Side-chain changes in a minibinder against SoxR

The starting design is a 65-residue minibinder that lays its second and third helices against the redox-sensitive transcriptional activator SoxR, from Pseudomonadota. Every structure here is a computed prediction, and every outcome comes from assessing the modelled interface, with nothing measured.

Target sequence: MTVDKTRPLSVGAIAQRSGVAVSTIHFYEAKGLIKGERTAGNQRRYPRSVLRRIAIIRTAQYVGLSLSELKDFLDRIPEGPVTSTDWRRLSAEWSTLLNERIASLMRLRDRLETCIGCGCIVDRRAKRTPLAG

Starting design: PTYEERLQAMTRGQLVAHLYILLASTGIPIDDNQFDEDAQNMTMEQLRAEARKLYARFQEMKRQQ

Folding the sequences together gives this model.
Amino acid sequence: MTVDKTRPLSVGAIAQRSGVAVSTIHFYEAKGLIKGERTAGNQRRYPRSVLRRIAIIRTAQYVGLSLSELKDFLDRIPEGPVTSTDWRRLSAEWSTLLNERIASLMRLRDRLETCIGCGCIVDRRAKRTPLAG
Amino acid sequence: PTYEERLQAMTRGQLVAHLYILLASTGIPIDDNQFDEDAQNMTMEQLRAEARKLYARFQEMKRQQ
Repeated sequence: MTVDKTRPLSVGAIAQRSGVAVSTIHFYEAKGLIKGERTAGNQRRYPRSVLRRIAIIRTAQYVGLSLSELKDFLDRIPEGPVTSTDWRRLSAEWSTLLNERIASLMRLRDRLETCIGCGCIVDRRAKRTPLAG
Repeated sequence: PTYEERLQAMTRGQLVAHLYILLASTGIPIDDNQFDEDAQNMTMEQLRAEARKLYARFQEMKRQQ
């Protein structure tokens, strides 16, 4: 019997191919990042395009995007093929987010270096008083 | 590490995920059913060979822009 390559995959088959645990696949589905369907036998089945979405999710998480940032982006991408234009837009958005985080961390570092001499580190909610020098 | 060192360190799942990203980044349409069948029938070195080809294409596209 030949394997029907269009037949949706079990969660175990997705895990084996993608290298992520079944619990991770369930977590992604609970967060709305991937979508499966139930069979007559009450089994979850996934189209092979889910493998591509998992690859995108793992890459985004590796580069430091939060799942909420990623969900907002994935909701704007069609379920079908991701075009070169879509990918360039994704990469630019991720680069912008990462640059903003780098800049924020650098400002924090600079504030800490300034505050070490004055002891003002802990009051995040008070208005900052300008410091001399 | 070098790109070749990275390829050698990848698990099968990581390498297939890398190929998905490379295909998307180079504008090659993905037939998900056919790609899954092809990837399952390839050795790790065949997958690495595909990644090297696509990575070279991706870098060439970047230099032209």

On the binder's second helix, Ala17, Tyr20, Ile21, Ala24 and Ser25 cover a largely nonpolar patch formed by the target's Leu51, Arg52, Ala55, Ile56, Thr59 and Trp87. The third helix is more polar: its Asp32, Asp36 and Glu37 form salt bridges with the target's Arg52, Arg17, Arg48 and Lys5. Each variant is compared with the reference, meaning the best design so far.

1. Does methionine in place of Ala17 make this design a weaker predicted binder of SoxR? Yes, far weaker. Ala17, on the binder's second helix, rests against the target's Ala55. With the longer methionine, the binder cannot be placed reliably on the target, so there are no new contacts to explain the result. The starting design remains the reference.

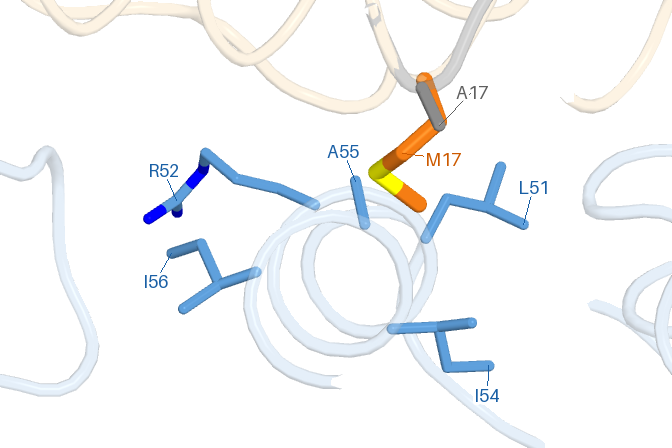
Methionine (orange) in place of Ala17 (gray), overlaid on the reference pose, with target Leu51, Arg52, Ile54, Ala55 and Ile56 in blue. Here and below, any dashes link polar atoms that lie close in one sampled model; some don't hold up in repeat predictions, and the text doesn't count them.

2. How, does glutamine in place of Asp32 change predicted binding? It erodes it severely. Asp32, on the third helix, lies against the target's Arg48 and Ser49 and forms a salt bridge with its Arg52. The variant has no dependable bound arrangement, plausibly because a neutral amide cannot replace that charge pair. Asp32 stays.

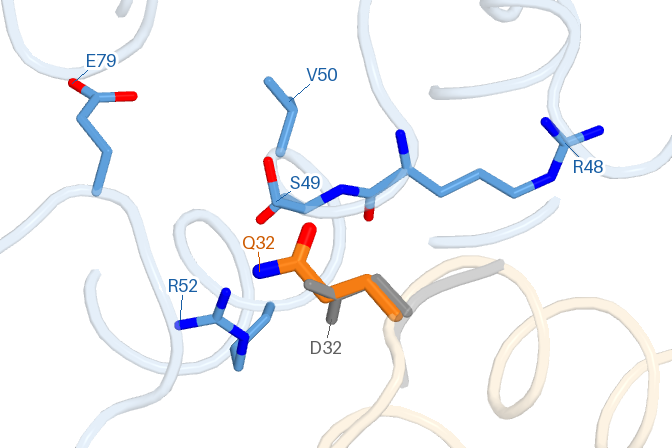
Glutamine in place of Asp32, overlaid on the reference pose, with target Arg48, Ser49 and Arg52.

3. Would you expect glutamate in place of Gln40 to help the binder engage SoxR? No, it is predicted to hinder engagement greatly. Gln40, on the third helix, lies along the target's Arg17 and hydrogen-bonds to it. An acid might seem a natural partner for arginine, yet the variant's position becomes uncertain, and the contacts do not say why. The change is dropped.

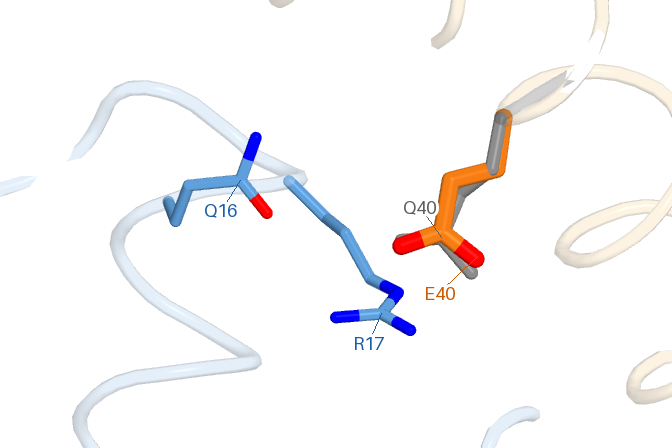
Glutamate in place of Gln40, overlaid on the reference pose, with target Gln16 and Arg17.

4. Does tyrosine in place of Glu37 weaken modelled binding? Yes, by a wide margin. Glu37 reaches from the third helix to form a salt bridge with Lys5, in a target loop. With tyrosine no convincing complex emerges, which suggests that a bulky, neutral ring is a poor substitute for the acid. Glu37 is retained.

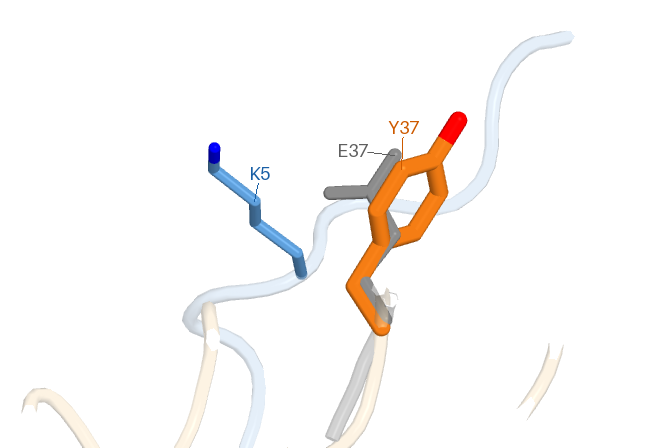
Tyrosine in place of Glu37, overlaid on the reference pose, with target Lys5.

5. What does aspartate in place of Gln14 do to binding? It is predicted to boost it. Gln14, early in the second helix, has no consistent partner, whereas aspartate forms a salt bridge with the target's Arg58. Elsewhere, binder Ile30 meets target Trp87, and binder Gln40 loses its hydrogen bond to target Arg17. The new charge pair probably anchors this end of the helix. This variant becomes the reference.

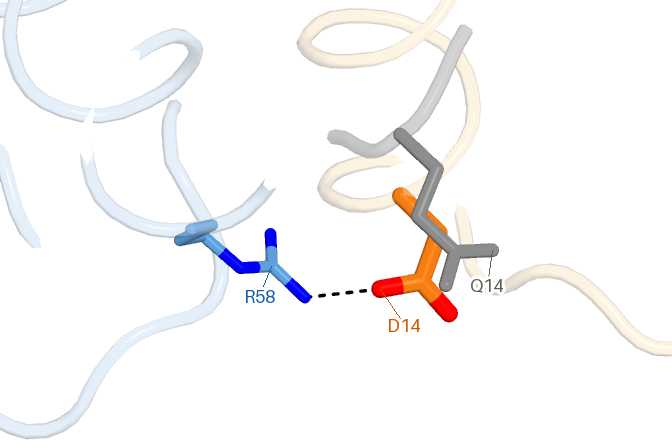
Aspartate in place of Gln14, with target Arg58.

6. Should proline in place of Asp32 help the binder engage its target? No, predicted engagement suffers badly. The reference's Asp32 touches the target's Arg48 and Ser49 and pairs with its Arg52, while the proline variant finds no reliable placement. Proline restricts the backbone, but since glutamine also fares poorly, the missing negative charge is the simpler inference. Asp32 stays.

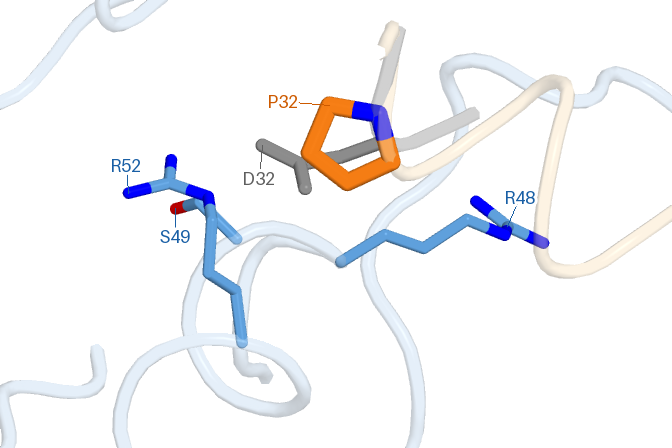
Proline in place of Asp32, overlaid on the reference pose, with target Arg48, Ser49 and Arg52.

7. Does phenylalanine in place of Ile21 make a weaker binder in the model? Yes, a much weaker one. Ile21, midway along the second helix, fits against the target's Ile56 and Thr59. Phenylalanine gives up those neighbours and leans on the target's Trp87 instead. Both side chains are hydrophobic, so the difference probably lies in size and shape. The reference keeps Ile21.

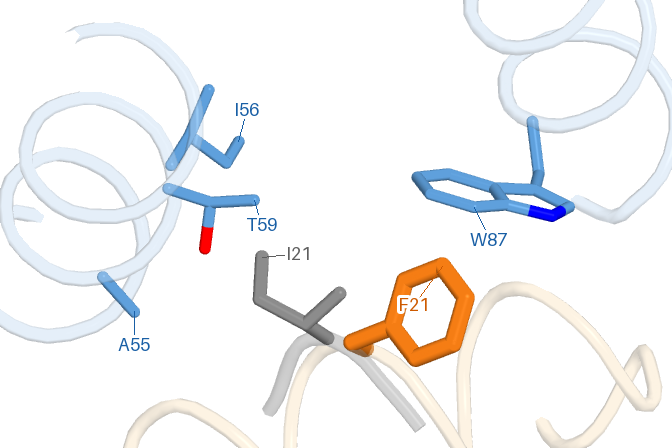
Phenylalanine in place of Ile21, with target Ala55, Ile56, Thr59 and Trp87.

8. Briefly, how does arginine in place of Tyr20 affect binding? It sharply erodes predicted binding. Tyr20, on the second helix, spreads across the target's Leu51, Arg52 and Ala55, and with arginine the binder has no well-defined position. A positive charge is likely unwelcome among nonpolar groups and beside a target arginine. Tyr20 remains.

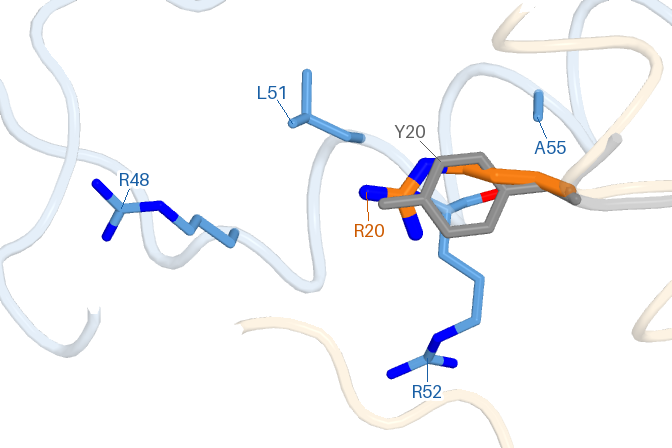
Arginine in place of Tyr20, overlaid on the reference pose, with target Arg48, Leu51, Arg52 and Ala55.

9. With Asp14 now in the binder, would you expect methionine in place of Ala17 to help? Yes, it is predicted to help greatly. Alanine reaches only the target's Ala55, while flexible methionine also settles against its Ser18, Leu51, Ile54 and Arg58. Binder Ser25 takes over from Ile30 against target Trp87, and binder Asp36 leaves target Leu51. The same change fares very poorly in the starting design, so Asp14 may steady the helix enough for methionine to fit. Met17 joins Asp14 in the new reference.

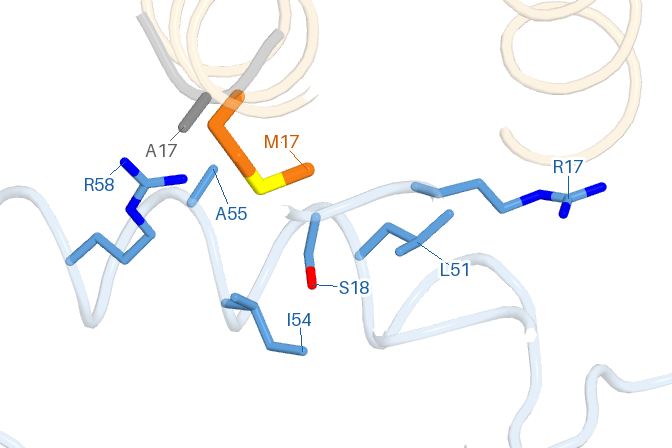
Methionine in place of Ala17, with target Arg17, Ser18, Leu51, Ile54, Ala55 and Arg58.

10. Does glutamate in place of Ala24 weaken computed binding? Yes, drastically. Ala24, late in the second helix, sits against the target's Trp87, and the glutamate variant yields no trustworthy complex. A likely reason is the cost of stripping water from a carboxylate to bring it against that largely nonpolar ring. The change is set aside.

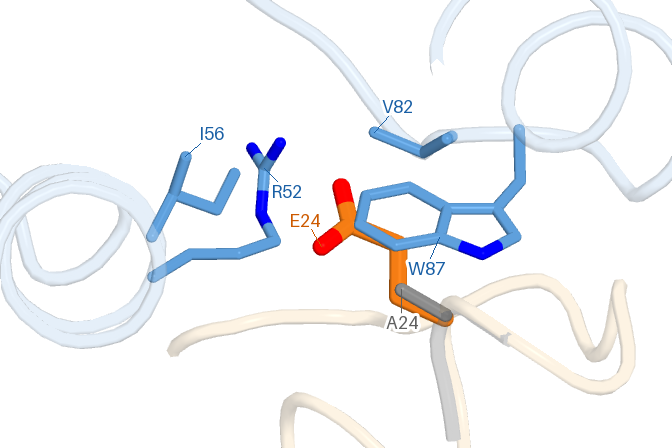
Glutamate in place of Ala24, overlaid on the reference pose, with target Arg52, Ile56, Val82 and Trp87.

11. How does glutamate in place of Gln40 change binding now that the binder carries Asp14 and Met17? Again it erodes predicted binding severely. Here Gln40 rests on the target's Arg17 without a hydrogen bond, and the acid still leaves the binder's placement unresolved. Extra negative charge near the binder's own Asp36 and Glu37 may be unfavorable, though the contacts do not establish this. Gln40 stays.

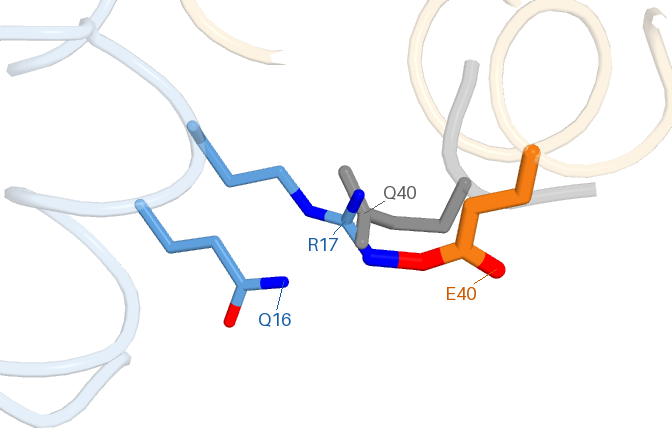
Glutamate in place of Gln40, with target Gln16 and Arg17.

12. Would you expect leucine in place of Tyr20 to improve engagement? No, predicted engagement seems about the same. Leucine preserves tyrosine's contacts with the target's Leu51 and Ala55 but no longer reaches its Arg52. Nonpolar packing therefore appears to matter more here than the ring or its hydroxyl. With no clear gain, the reference keeps Tyr20.

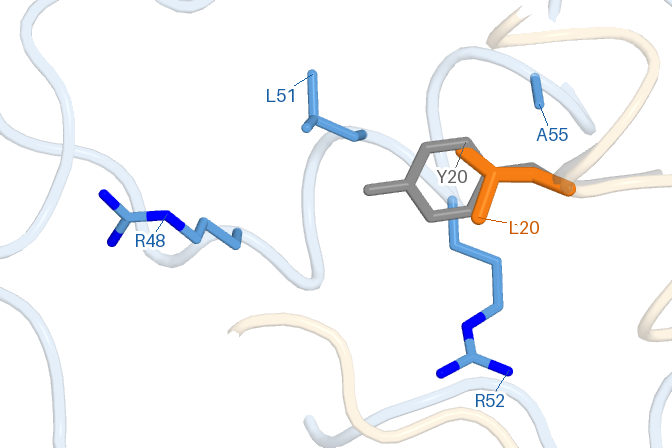
Leucine in place of Tyr20, with target Arg48, Leu51, Arg52 and Ala55.

13. Does tryptophan in place of Ile21 make a weaker predicted binder? Yes, far weaker. Ile21 now meets the target's Ala55, Ile56 and Thr59; tryptophan loses Ala55 and adds the target's Trp87 and Trp94. Binder Ile30 gains contact with target Arg52, while binder Ser25 stops resting against Trp87. As with phenylalanine, a large ring seems to disturb the fit, even though this one reaches farther across the target. Ile21 is retained.

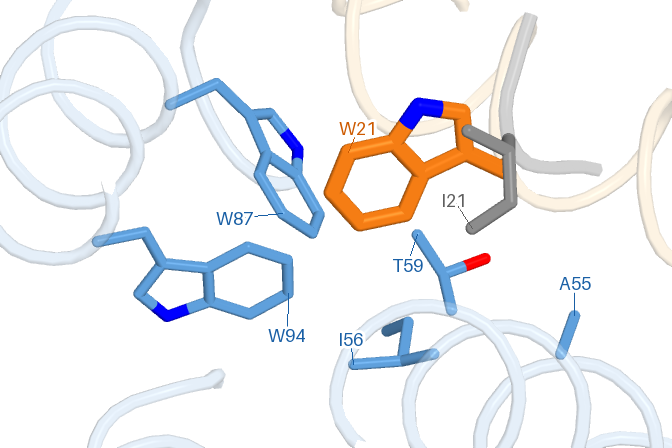
Tryptophan in place of Ile21, with target Ala55, Ile56, Thr59, Trp87 and Trp94.

14. In short, what does leucine in place of Ala24 do to binding? It boosts modelled binding. Leucine keeps alanine's contact with the target's Trp87, extends to its Ile56, and makes a backbone hydrogen bond with its Ser84. Binder Ile30 now lies against target Arg52, also with a backbone hydrogen bond, although binder Tyr20 and Ser25 lose their packing against target Ala55 and Trp87, respectively. Leucine probably fills nonpolar space that alanine leaves open, and it is carried into the reference.

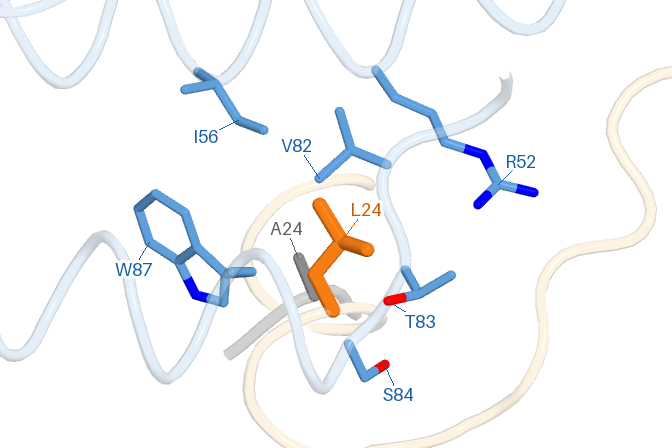
Leucine in place of Ala24, with target Arg52, Ile56, Val82, Thr83, Ser84 and Trp87.

15. Is glutamate in place of Tyr20 likely to help the binder engage SoxR? No, it is expected to be a major hindrance. Tyr20 lies against the target's Leu51 and Arg52, and with glutamate no credible bound position is found, despite the nearby arginine. Since both charges fare badly and leucine is tolerated, this site seems to need a hydrophobic surface. Tyr20 stays.

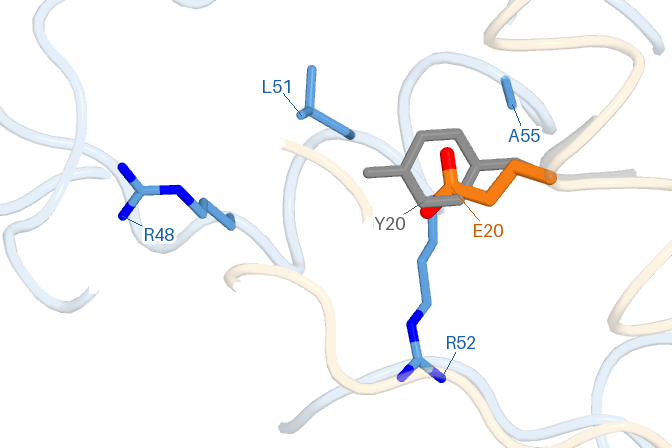
Glutamate in place of Tyr20, overlaid on the reference pose, with target Arg48, Leu51, Arg52 and Ala55.

16. Does aspartate in place of Gly27 weaken predicted binding? No, it is essentially unchanged. Gly27, in a binder loop, only grazes the target's Ser84 and Arg88, while aspartate forms a salt bridge with Arg88. A charge pair at the rim may be worth little in water, or losing glycine's flexibility may offset it. The reference keeps Gly27.

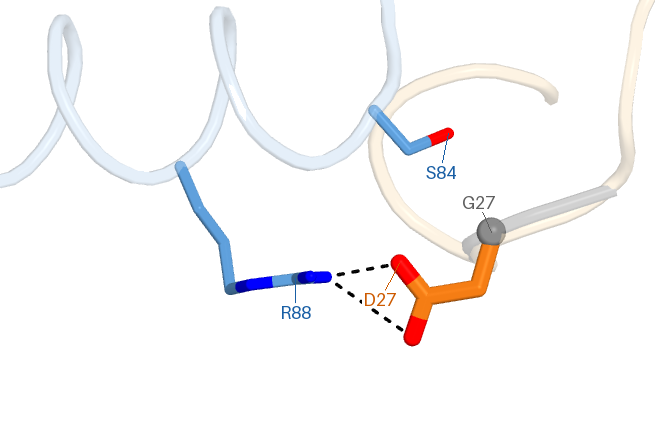
Aspartate in place of Gly27, with target Ser84 and Arg88.

17. How does glutamine in place of Asn41 alter binding? It leaves computed binding much as it is. Neither side chain makes lasting contact with the target from this spot on the third helix, so lengthening the amide by one carbon presumably has little to affect. Asn41 remains.

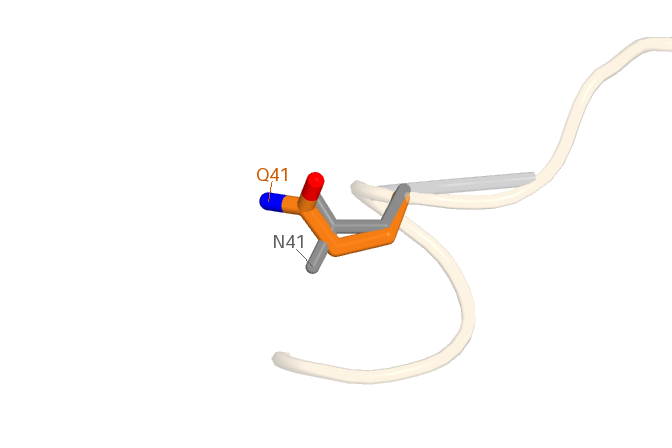
Glutamine in place of Asn41, with no target residue near enough to be drawn.

18. Would you expect tryptophan in place of Val16 to aid engagement? No, it is predicted to hinder it. Val16, on the binder's second helix, just brushes the target's Arg17, and tryptophan presses against that residue. The added contact does not explain the decline, though the ring might crowd an arginine that the binder's Asp36 and Gln40 already use. Val16 is retained.

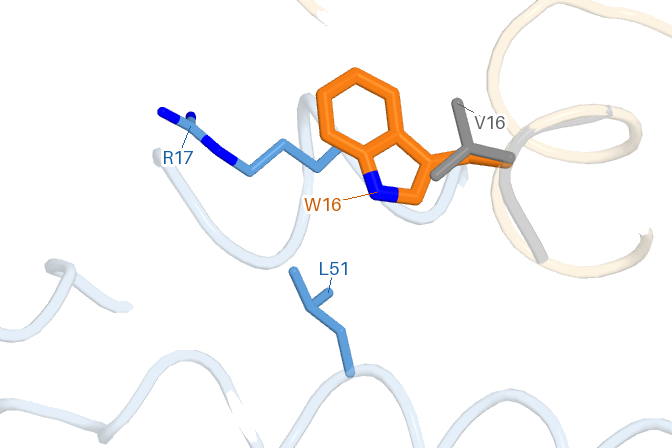
Tryptophan in place of Val16, with target Arg17 and Leu51.

19. Does glutamine in place of Asn33 make a weaker binder in the model? No, predicted binding is about level. Asn33, on the third helix, nestles among the target's Lys5, Thr6 and Arg48. Glutamine keeps only Arg48 but hydrogen-bonds to it, while binder Glu37 loses its salt bridge to target Lys5. The gain and the losses appear to cancel, and Asn33 stays.

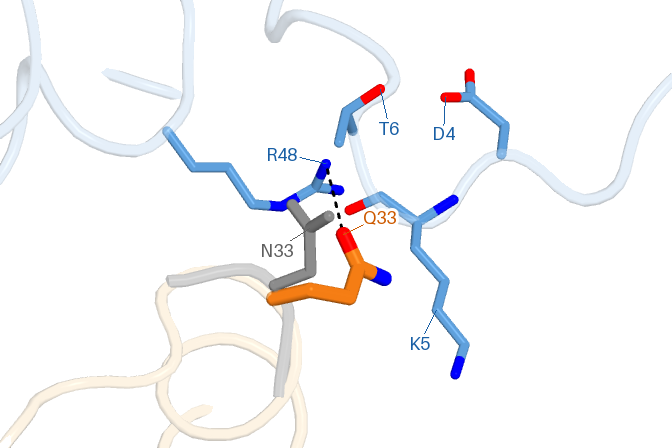
Glutamine in place of Asn33, with target Asp4, Lys5, Thr6 and Arg48.

The best design overall is variant 14, with aspartate in place of Gln14, methionine in place of Ala17 and leucine in place of Ala24. Its interface is modelled with confidence, and its predicted binding is far better than that of the starting design.

Final sequence: PTYEERLQAMTRGDLVMHLYILLLSTGIPIDDNQFDEDAQNMTMEQLRAEARKLYARFQEMKRQQ

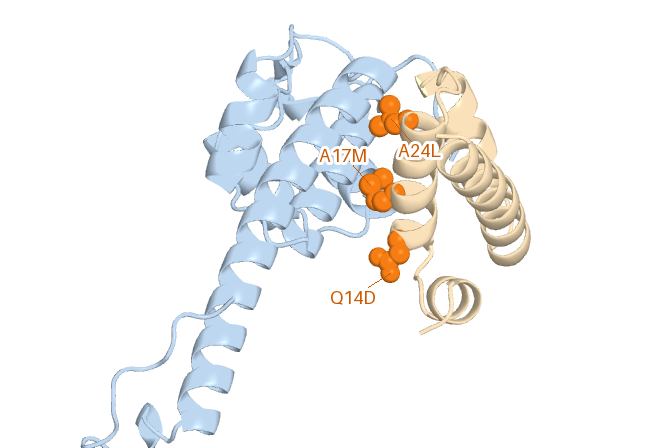
The whole final complex, with the target in pale blue, the binder in pale orange and the side chains that differ from the start as orange spheres.

Against SoxR, the predictions favor a hydrophobic face on the binder's second helix, covering the target from Leu51 to Ile56 and across to Trp87. Binder position 20 accepts tyrosine or leucine, position 21 prefers isoleucine to either aromatic tried, and position 24 does best with leucine. Aspartate at position 14 pairs with the target's Arg58, and methionine at position 17 helps only when that aspartate is present.

On the third helix, the predictions favor keeping acids opposite the target's basic residues: binder Asp32 with target Arg52, and binder Glu37 with target Lys5. Binder Asp36 bridges the target's Arg17 and Arg48, though no variant tests it, and position 40 prefers neutral glutamine to glutamate. In the binder, they argue against either charge at position 20, an acid at 24, large rings at 16 or 21, and removing the acid at 32 or 37. Added polar contacts from positions 27 and 33 bring no clear predicted benefit.